The surface our binder covers is mostly helical, a patch of leucine, isoleucine and valine side chains among acidic and other polar residues. It belongs to a VapC family toxin from a type II toxin-antitoxin system of Pseudomonadota.

Here is the target: MILVDSNVLIDIIADDPAWADWSLEQVVAASQTQDIAYNDVVVAEIAPGMASLQAFQQEMERITVGYEVFTQQAAYFAGLAFRQYRAVRKGSDTPKLPLPDFLIGGHAQSLGAAILTRDARFYRSYFPTVPLITPE

And here is our starting minibinder, 72 residues long: MDLLERIKELMEELFEAIENGDDDPEPILEELFDLFREYRAYRKENGEPSDDEFTELLIEAYRARRKVRRRQ

Backbone model:
């Protein structure tokens, strides 16, 4: 099972000049050998750029990306990672809460899934047991 | 007609439309993506494994779509 980061899907949908080819090749290659899916958090992140939920679902169908529903277990793991994040940043500047990344990481951890992402730094720090598929 | 063969024919028509500019490539792209969906559904229902040729054509269709969007 592979969960896909919203940035990878946005690359494909918006035809990103730098990343569209890489992201598409990874998604299509992964779909040949295992289940690859987006979750509810990804839906929330892509919504500002999509005409409708149906339009997003049609794009995902074209590239064989399924849907994996977010769960209480995923939320709990996200909360534990967030606790770790707060402990490291205690007394620091204005908090930027990367809530979507925590939720996606918690979901992958709960499923025993890998994450397909362009930027592994956050997931390596807070979800070290989650396998990552990233650029070389 | 074989769906994969029809996909290949539309890919050729698409490339001609992009290069020549005589035909609007958008209707060709729409039909092409509909055929990709139909072919994938057919293979899923028949329990057939993934097809490398289908994968390569799908990637090429997305690259063609990018070219069309950038001309707009």
């Amino acid at each position: 099972m592979i969960l896909v980061d919203s940035n990878v899907l946005i690359d494909i949908i918006a035809d990103d000049p730098a990343w569209a080819d890489w992201s598409l090749e990874q998604v299509v290659a992964a779909s040949q050998t295992q289940d690859i899916a987006y979750n509810d958090v990804v839906v929330a992140e892509i919504a500002p750029g999509m005409a409708s939920l149906q339009a997003f679902q049609q794009e995902m169908e074209r590239i064989t990306v399924g849907y994996e529903v977010f769960t209480q277990q995923a939320a709990y793991f996200a909360g534990l990672a967030f606790r770790q994040y707060r402990a490291v940043r205690k007394g620091s500047d204005t908090p930027k809460l990367p809530l979507p990344d925590f939720l996606i990481g918690g979901h992958a951890q709960s499923l025993g899934a890998a994450i397909l992402t362009r930027d592994a730094r956050f997931y390596r720090s807070y979800f070290p047991t989650v396998p990552l598929i990233t650029p070389e | 007609m074989d769906l994969l063969e029809r996909i290949k024919e539309l890919m050729e028509e698409l490339f001609e439309a992009i290069e020549n500019g005589d035909d609007d490539p958008e209707p060709i792209l729409e039909e092409l993506f509909d055929l990709f969906r139909e072919y994938r559904a057919y293979r899923k229902e028949n329990g057939e494994p993934s097809d490398d040729e289908f994968t390569e054509l799908l990637i090429e269709a997305y690259r063609a779509r990018r070219k069309v969007r950038r001309r707009q």

Every structure and every shift in binding we discuss is a computational prediction, unconfirmed by experiment. We compare each variant with the baseline, the best design so far. Initially that is the starting design, which cannot be placed reliably on the target.

We begin in the binder's third helix, changing arginine 66 to valine. The predicted effect is negative. A long, charged side chain becomes short and nonpolar, but neither design has a dependable placement, so contacts cannot tell us why.

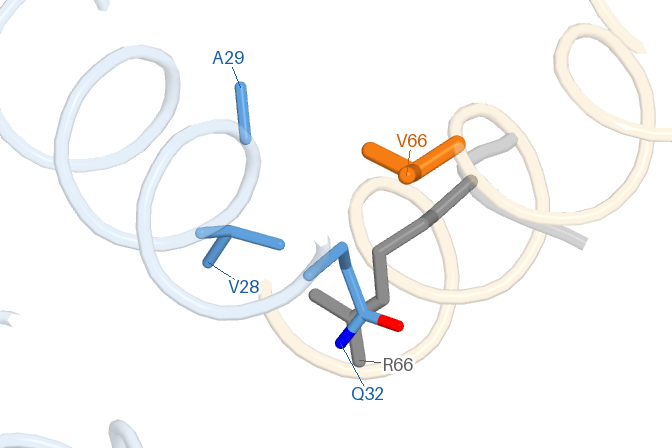
Arginine 66 to valine near target Val28, Ala29 and Gln32, with the old binder laid onto the new pose, the old side chain gray, the new one orange and target residues blue. These views use one predicted model apiece and draw its polar contacts as dashes; a bond that most other predictions lack is treated as absent in the text.

Now take phenylalanine 33 to arginine in helix two, with leucine 58 to alanine, arginine 63 to isoleucine and arginine 70 to glutamine in helix three. This is a poorer predicted binder. Its position stays uncertain, and we cannot single out a cause.

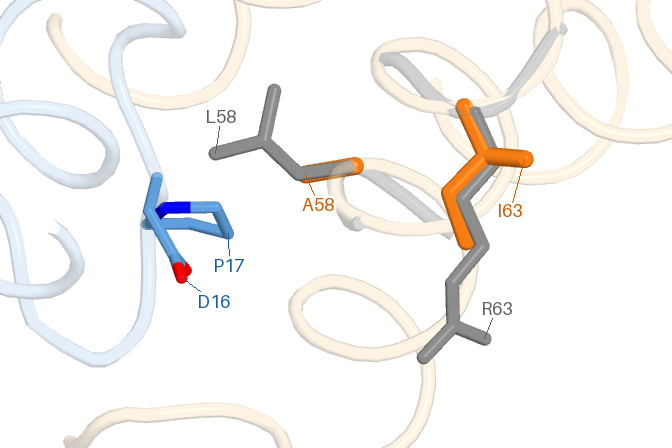
Leucine 58 to alanine and arginine 63 to isoleucine near target Asp16 and Pro17, with the old binder overlaid.

In the same helices, we combine arginine 37 to valine, leucine 58 to methionine, tyrosine 62 to phenylalanine and arginine 63 to phenylalanine. The predicted effect is negative. The binder becomes greasier, yet still finds no clear place to sit.

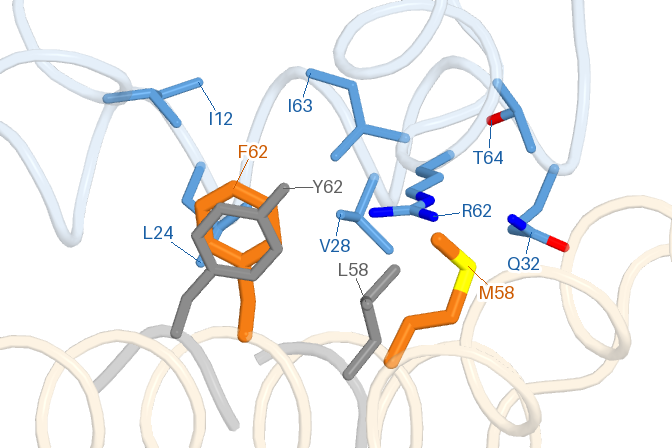
Tyrosine 62 to phenylalanine and leucine 58 to methionine near target Ile12, Leu24, Val28 and Ile63.

Changing isoleucine 59 to lysine, in helix three, is about neutral for predicted binding. We do get an interpretable pose, in which the lysine rests against target Leu24 and forms a salt bridge with target Glu25. Its hydrocarbon stem and charged tip suit those neighbors, but we keep isoleucine.

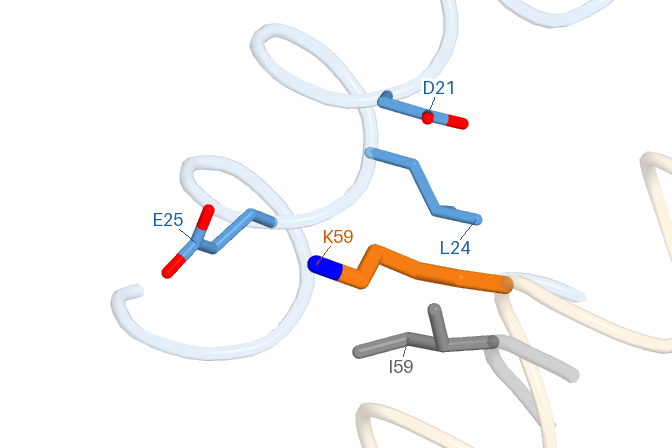
Isoleucine 59 to lysine beside target Asp21, Leu24 and Glu25.

With arginine 37 to alanine, in helix two, predicted binding is essentially unchanged. The alanine makes no lasting contact with the target, and the starting design remains our baseline.

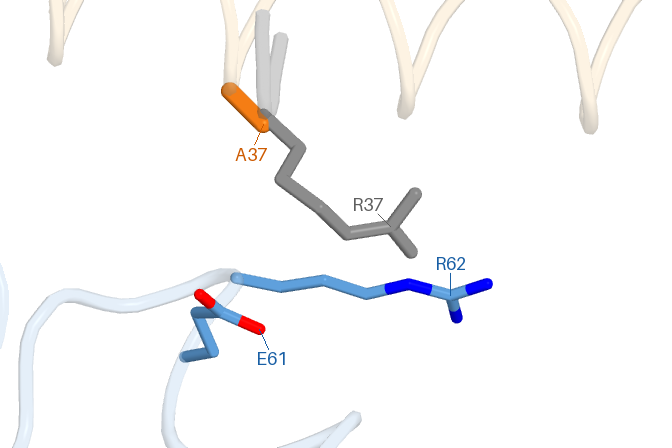
Arginine 37 to alanine near target Glu61 and Arg62.

In the loop before helix three, we change aspartate 51 to proline. The predicted effect is positive, and this becomes the baseline. The binder now has a well-defined pose, although its Pro51 does not consistently touch the target. Proline restricts the backbone, so it may help position the following helix.

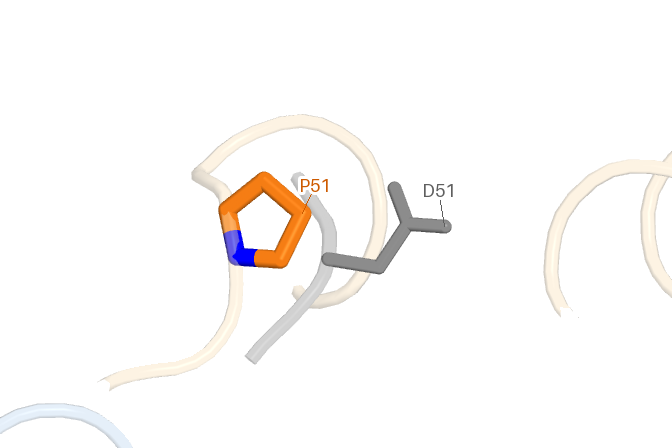
Aspartate 51 to proline, with no target residue close enough to draw.

On that background come arginine 40 to glutamate in helix two, and tyrosine 62 to histidine, arginine 63 to histidine and arginine 66 to alanine in helix three. The result is a far poorer predicted binder, with no reliable placement. In the baseline, these arginines pair with target Glu61, Asp21, Glu25 and Asp15, while the tyrosine lies against target Ile12, Leu24 and Ile63. Lost charge pairing and lost packing could both contribute.

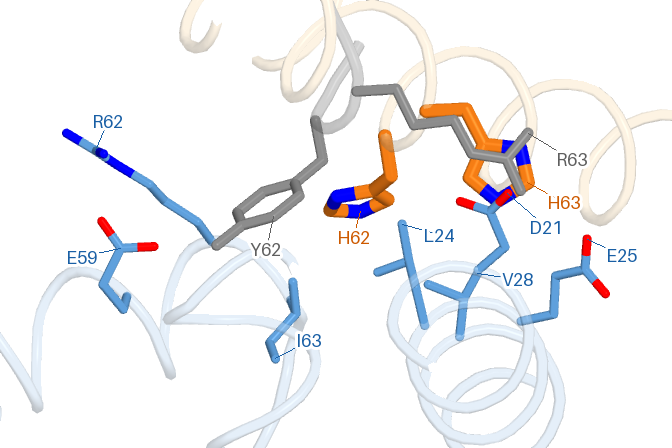
Tyrosine 62 and arginine 63, each to histidine, near target Asp21, Leu24, Glu25 and Ile63.

For isoleucine 59 to valine, the predicted effect is strongly negative. The isoleucine sits against target Leu24, Glu25 and Val28, and with valine the pose becomes uncertain. Valine is just one carbon smaller, suggesting that this particular baseline has little packing to spare.

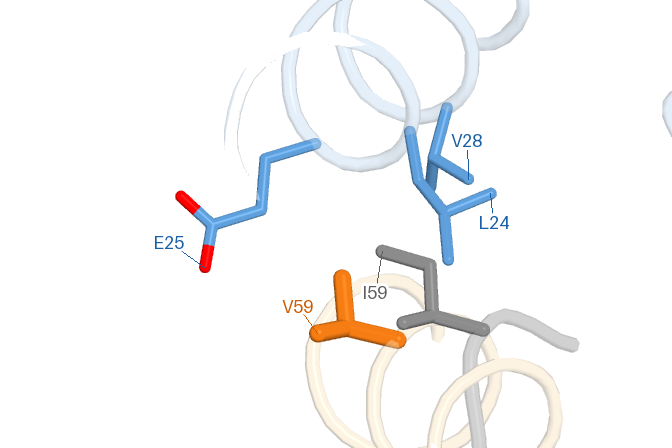
Isoleucine 59 to valine beside target Leu24, Glu25 and Val28.

Along helix three, we try phenylalanine 54 to tyrosine, leucine 58 to proline, tyrosine 62 to methionine and arginine 65 to methionine. We get a much poorer predicted binder that cannot be placed confidently. The original residues touch target Gln32, Val28, Leu24 and Glu59, among others. Proline within a helix is a plausible culprit, but it is not tested alone.

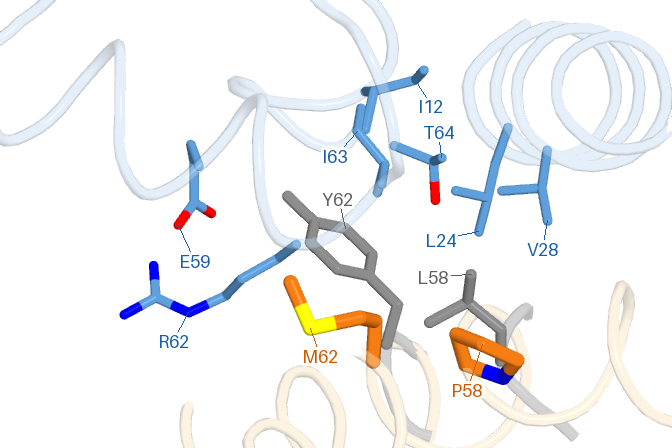
Tyrosine 62 to methionine and leucine 58 to proline, laid onto the earlier pose near target Ile12, Leu24 and Val28.

Next we pair a loop change, aspartate 24 to arginine, with phenylalanine 54 to tyrosine, leucine 58 to methionine and isoleucine 59 to valine. This is a better predicted binder, and all four changes enter the baseline. Binder Arg24 makes no stable contact. Binder Tyr54 keeps target Gln32 and also reaches target Val28, which the methionine still touches and the valine gives up.

Elsewhere, binder Thr55 gains target Glu25, and binder Arg65 gains a hydrogen bond to the target's Ile12 backbone and a salt bridge with its Asp15. Binder Tyr62 loses target Glu59 and Arg62. Notice that the valine, so costly alone, is tolerated here, perhaps because its neighbors compensate.

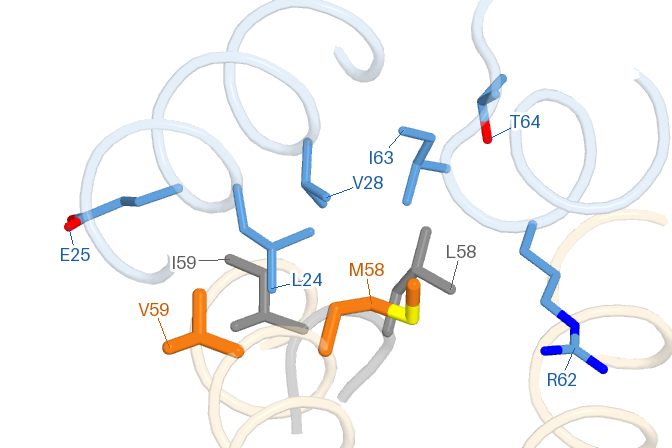
Isoleucine 59 to valine and leucine 58 to methionine near target Leu24, Glu25, Val28 and Arg62.

Changing arginine 63 to alanine, in helix three, has a strongly negative predicted effect. The arginine lies against target Asp21 and forms a salt bridge with it. Alanine, short and uncharged, holds on to nothing.

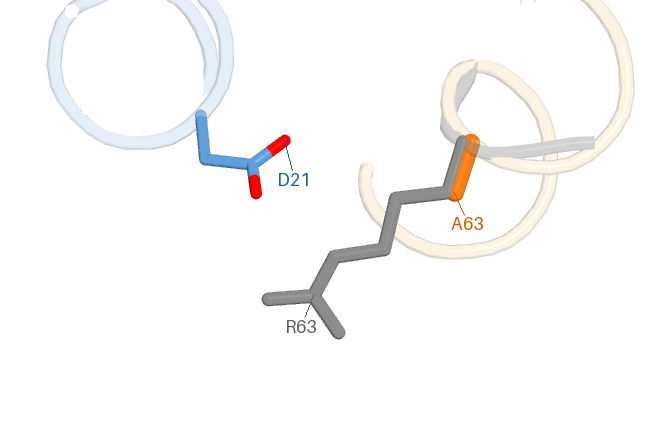
Arginine 63 to alanine beside target Asp21.

What about arginine 63 to leucine? It is a far poorer predicted binder, and its placement is doubtful. Extra bulk does not rescue the position, which suggests that the charge facing target Asp21 is what matters.

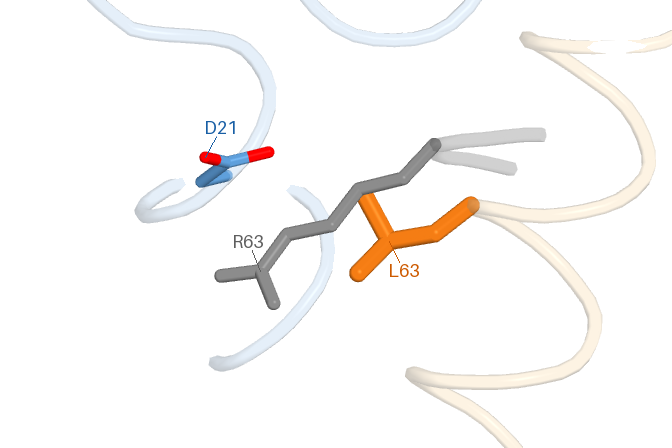
Arginine 63 to leucine beside target Asp21.

We now combine arginine 40 to glutamine, arginine 63 to lysine, arginine 66 to methionine and arginine 70 to serine. The predicted effect is strongly negative. The binder shifts, and its position 40 leaves target Glu61 and Arg62 for target Asp21. Its positions 63 and 66 give up their salt bridges to that aspartate and end up by target Gln32, the lysine only grazing it. The arginines may collectively hold the helices in register.

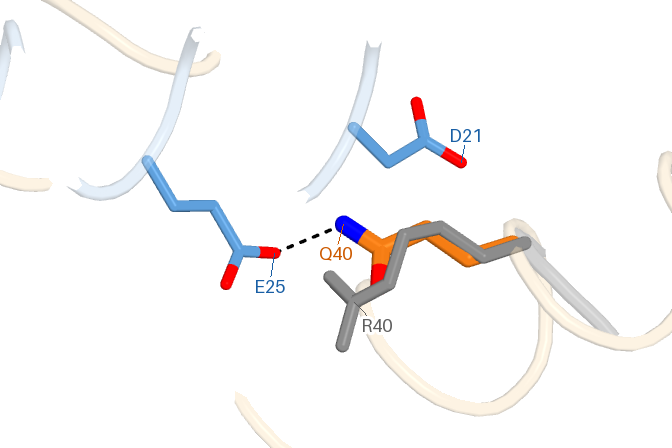
Arginine 40 to glutamine near target Asp21 and Glu25, with the old binder laid onto the new pose.

In helix two, arginine 43 to isoleucine gives a poorer predicted binder. The arginine donates a hydrogen bond to target Gln32. Isoleucine's side chain cannot do that, and it finds no replacement contact.

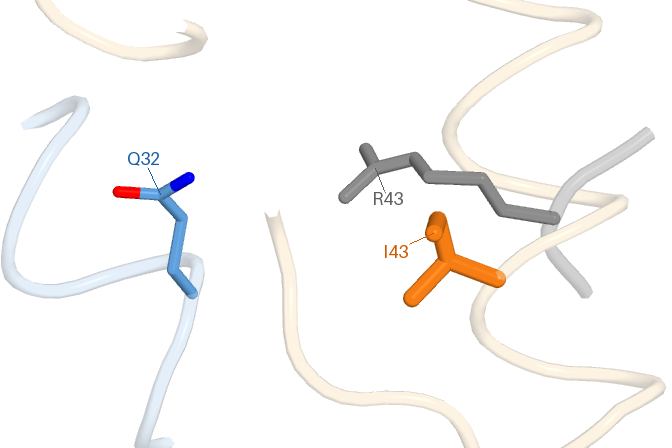
Arginine 43 to isoleucine near target Gln32.

Early in helix three, we change threonine 55 to serine, and the predicted effect is strongly negative. Threonine nestles against target Glu25, Val28 and Ala29, whereas the serine variant has no settled pose. Both carry a hydroxyl, so the missing methyl group probably supplies important packing.

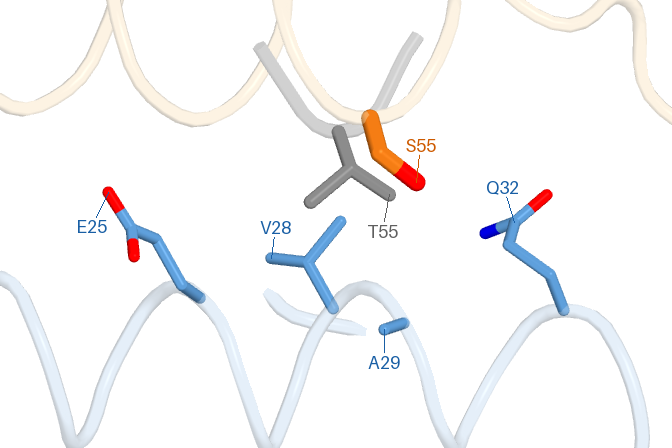
Threonine 55 to serine beside target Glu25, Val28, Ala29 and Gln32.

Further along, arginine 66 to glutamate makes a much poorer predicted binder. The arginine rests on target Asp15 and pairs with target Asp21. A negative charge is likely repelled there, and the placement becomes unreliable.

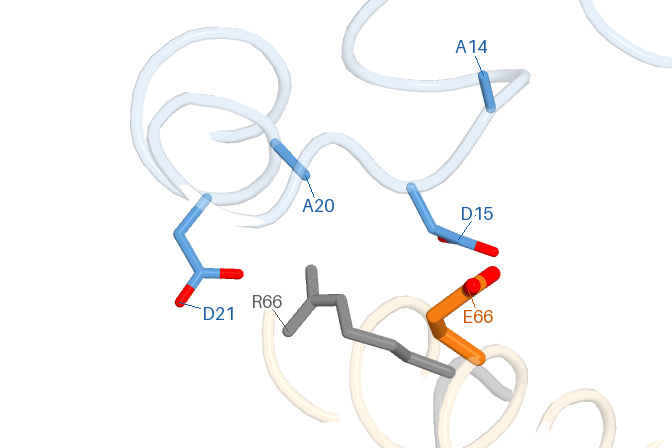
Arginine 66 to glutamate, laid onto the earlier pose near target Asp15 and Asp21.

In helix one, we change leucine 14 to valine. The predicted effect is positive, and we carry it into the baseline. Neither side chain steadily touches the target, though binder Arg40 now leans on target Arg62. The binder's helices may have adjusted, but the contacts do not establish a cause.

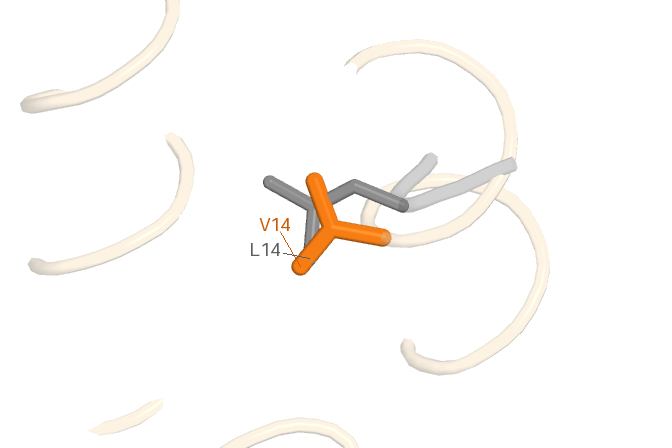
Leucine 14 to valine, with no target residue within drawing range.

In helix three, we combine methionine 58 to leucine, tyrosine 62 to isoleucine, arginine 65 to histidine and arginine 70 to tryptophan. This is a far poorer predicted binder. The leucine loses target Arg62, the isoleucine loses target Ile12, and the tryptophan only brushes the surface. The histidine bonds to target Arg62 but lacks arginine's links to target Asp15, Glu59 and the backbone of Ile12 and Ile13. Binder Arg40 also loses its hydrogen bonds to the target backbone. A new salt bridge from binder Glu30 to target Arg62 apparently cannot compensate, and no single change can take the blame.

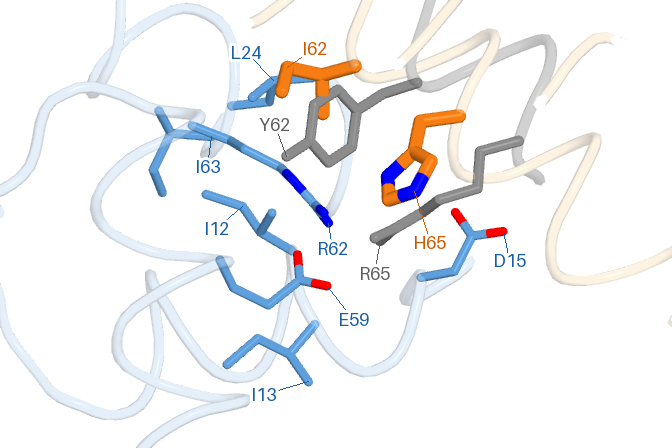
Tyrosine 62 to isoleucine and arginine 65 to histidine near target Ile12, Ile13, Asp15 and Arg62.

Our best design, then, carries leucine 14 to valine, aspartate 24 to arginine, aspartate 51 to proline, phenylalanine 54 to tyrosine, leucine 58 to methionine and isoleucine 59 to valine. It is a far better predicted binder than the start, with a confidently modelled interface.

Here is its sequence: MDLLERIKELMEEVFEAIENGDDRPEPILEELFDLFREYRAYRKENGEPSPDEYTELMVEAYRARRKVRRRQ

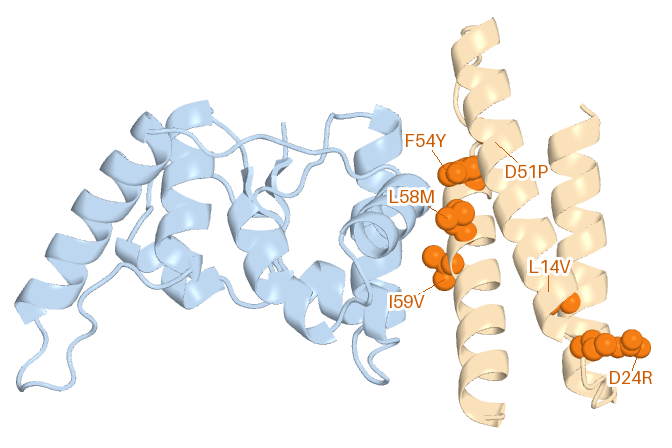
The final complex, with the target pale blue, the binder pale orange and side chains that differ from the start as orange spheres.

So what does this target want? The predictions favor a helix laying aromatic and nonpolar groups over target Ile12, Leu24, Val28 and Ile63. Binder Tyr54, Thr55, Met58, Val59 and Tyr62 supply them, with the most direct evidence for the threonine's methyl group.

Around that patch, they favor long, positive side chains. Binder Arg63 and Arg66 face target Asp21, and binder Arg43 bonds to target Gln32, each supported by a single change. Less directly supported are binder Arg65 and Arg69 by target Asp15, and binder Arg37 and Arg40 by target Glu61. Away from the interface, the binder's Pro51 and Val14 also help.

The predictions argue against removing or reversing the charges facing target Asp21, and probably against proline inside the contact helix. They also discourage trimming binder position 55, or trimming position 59 without accompanying changes.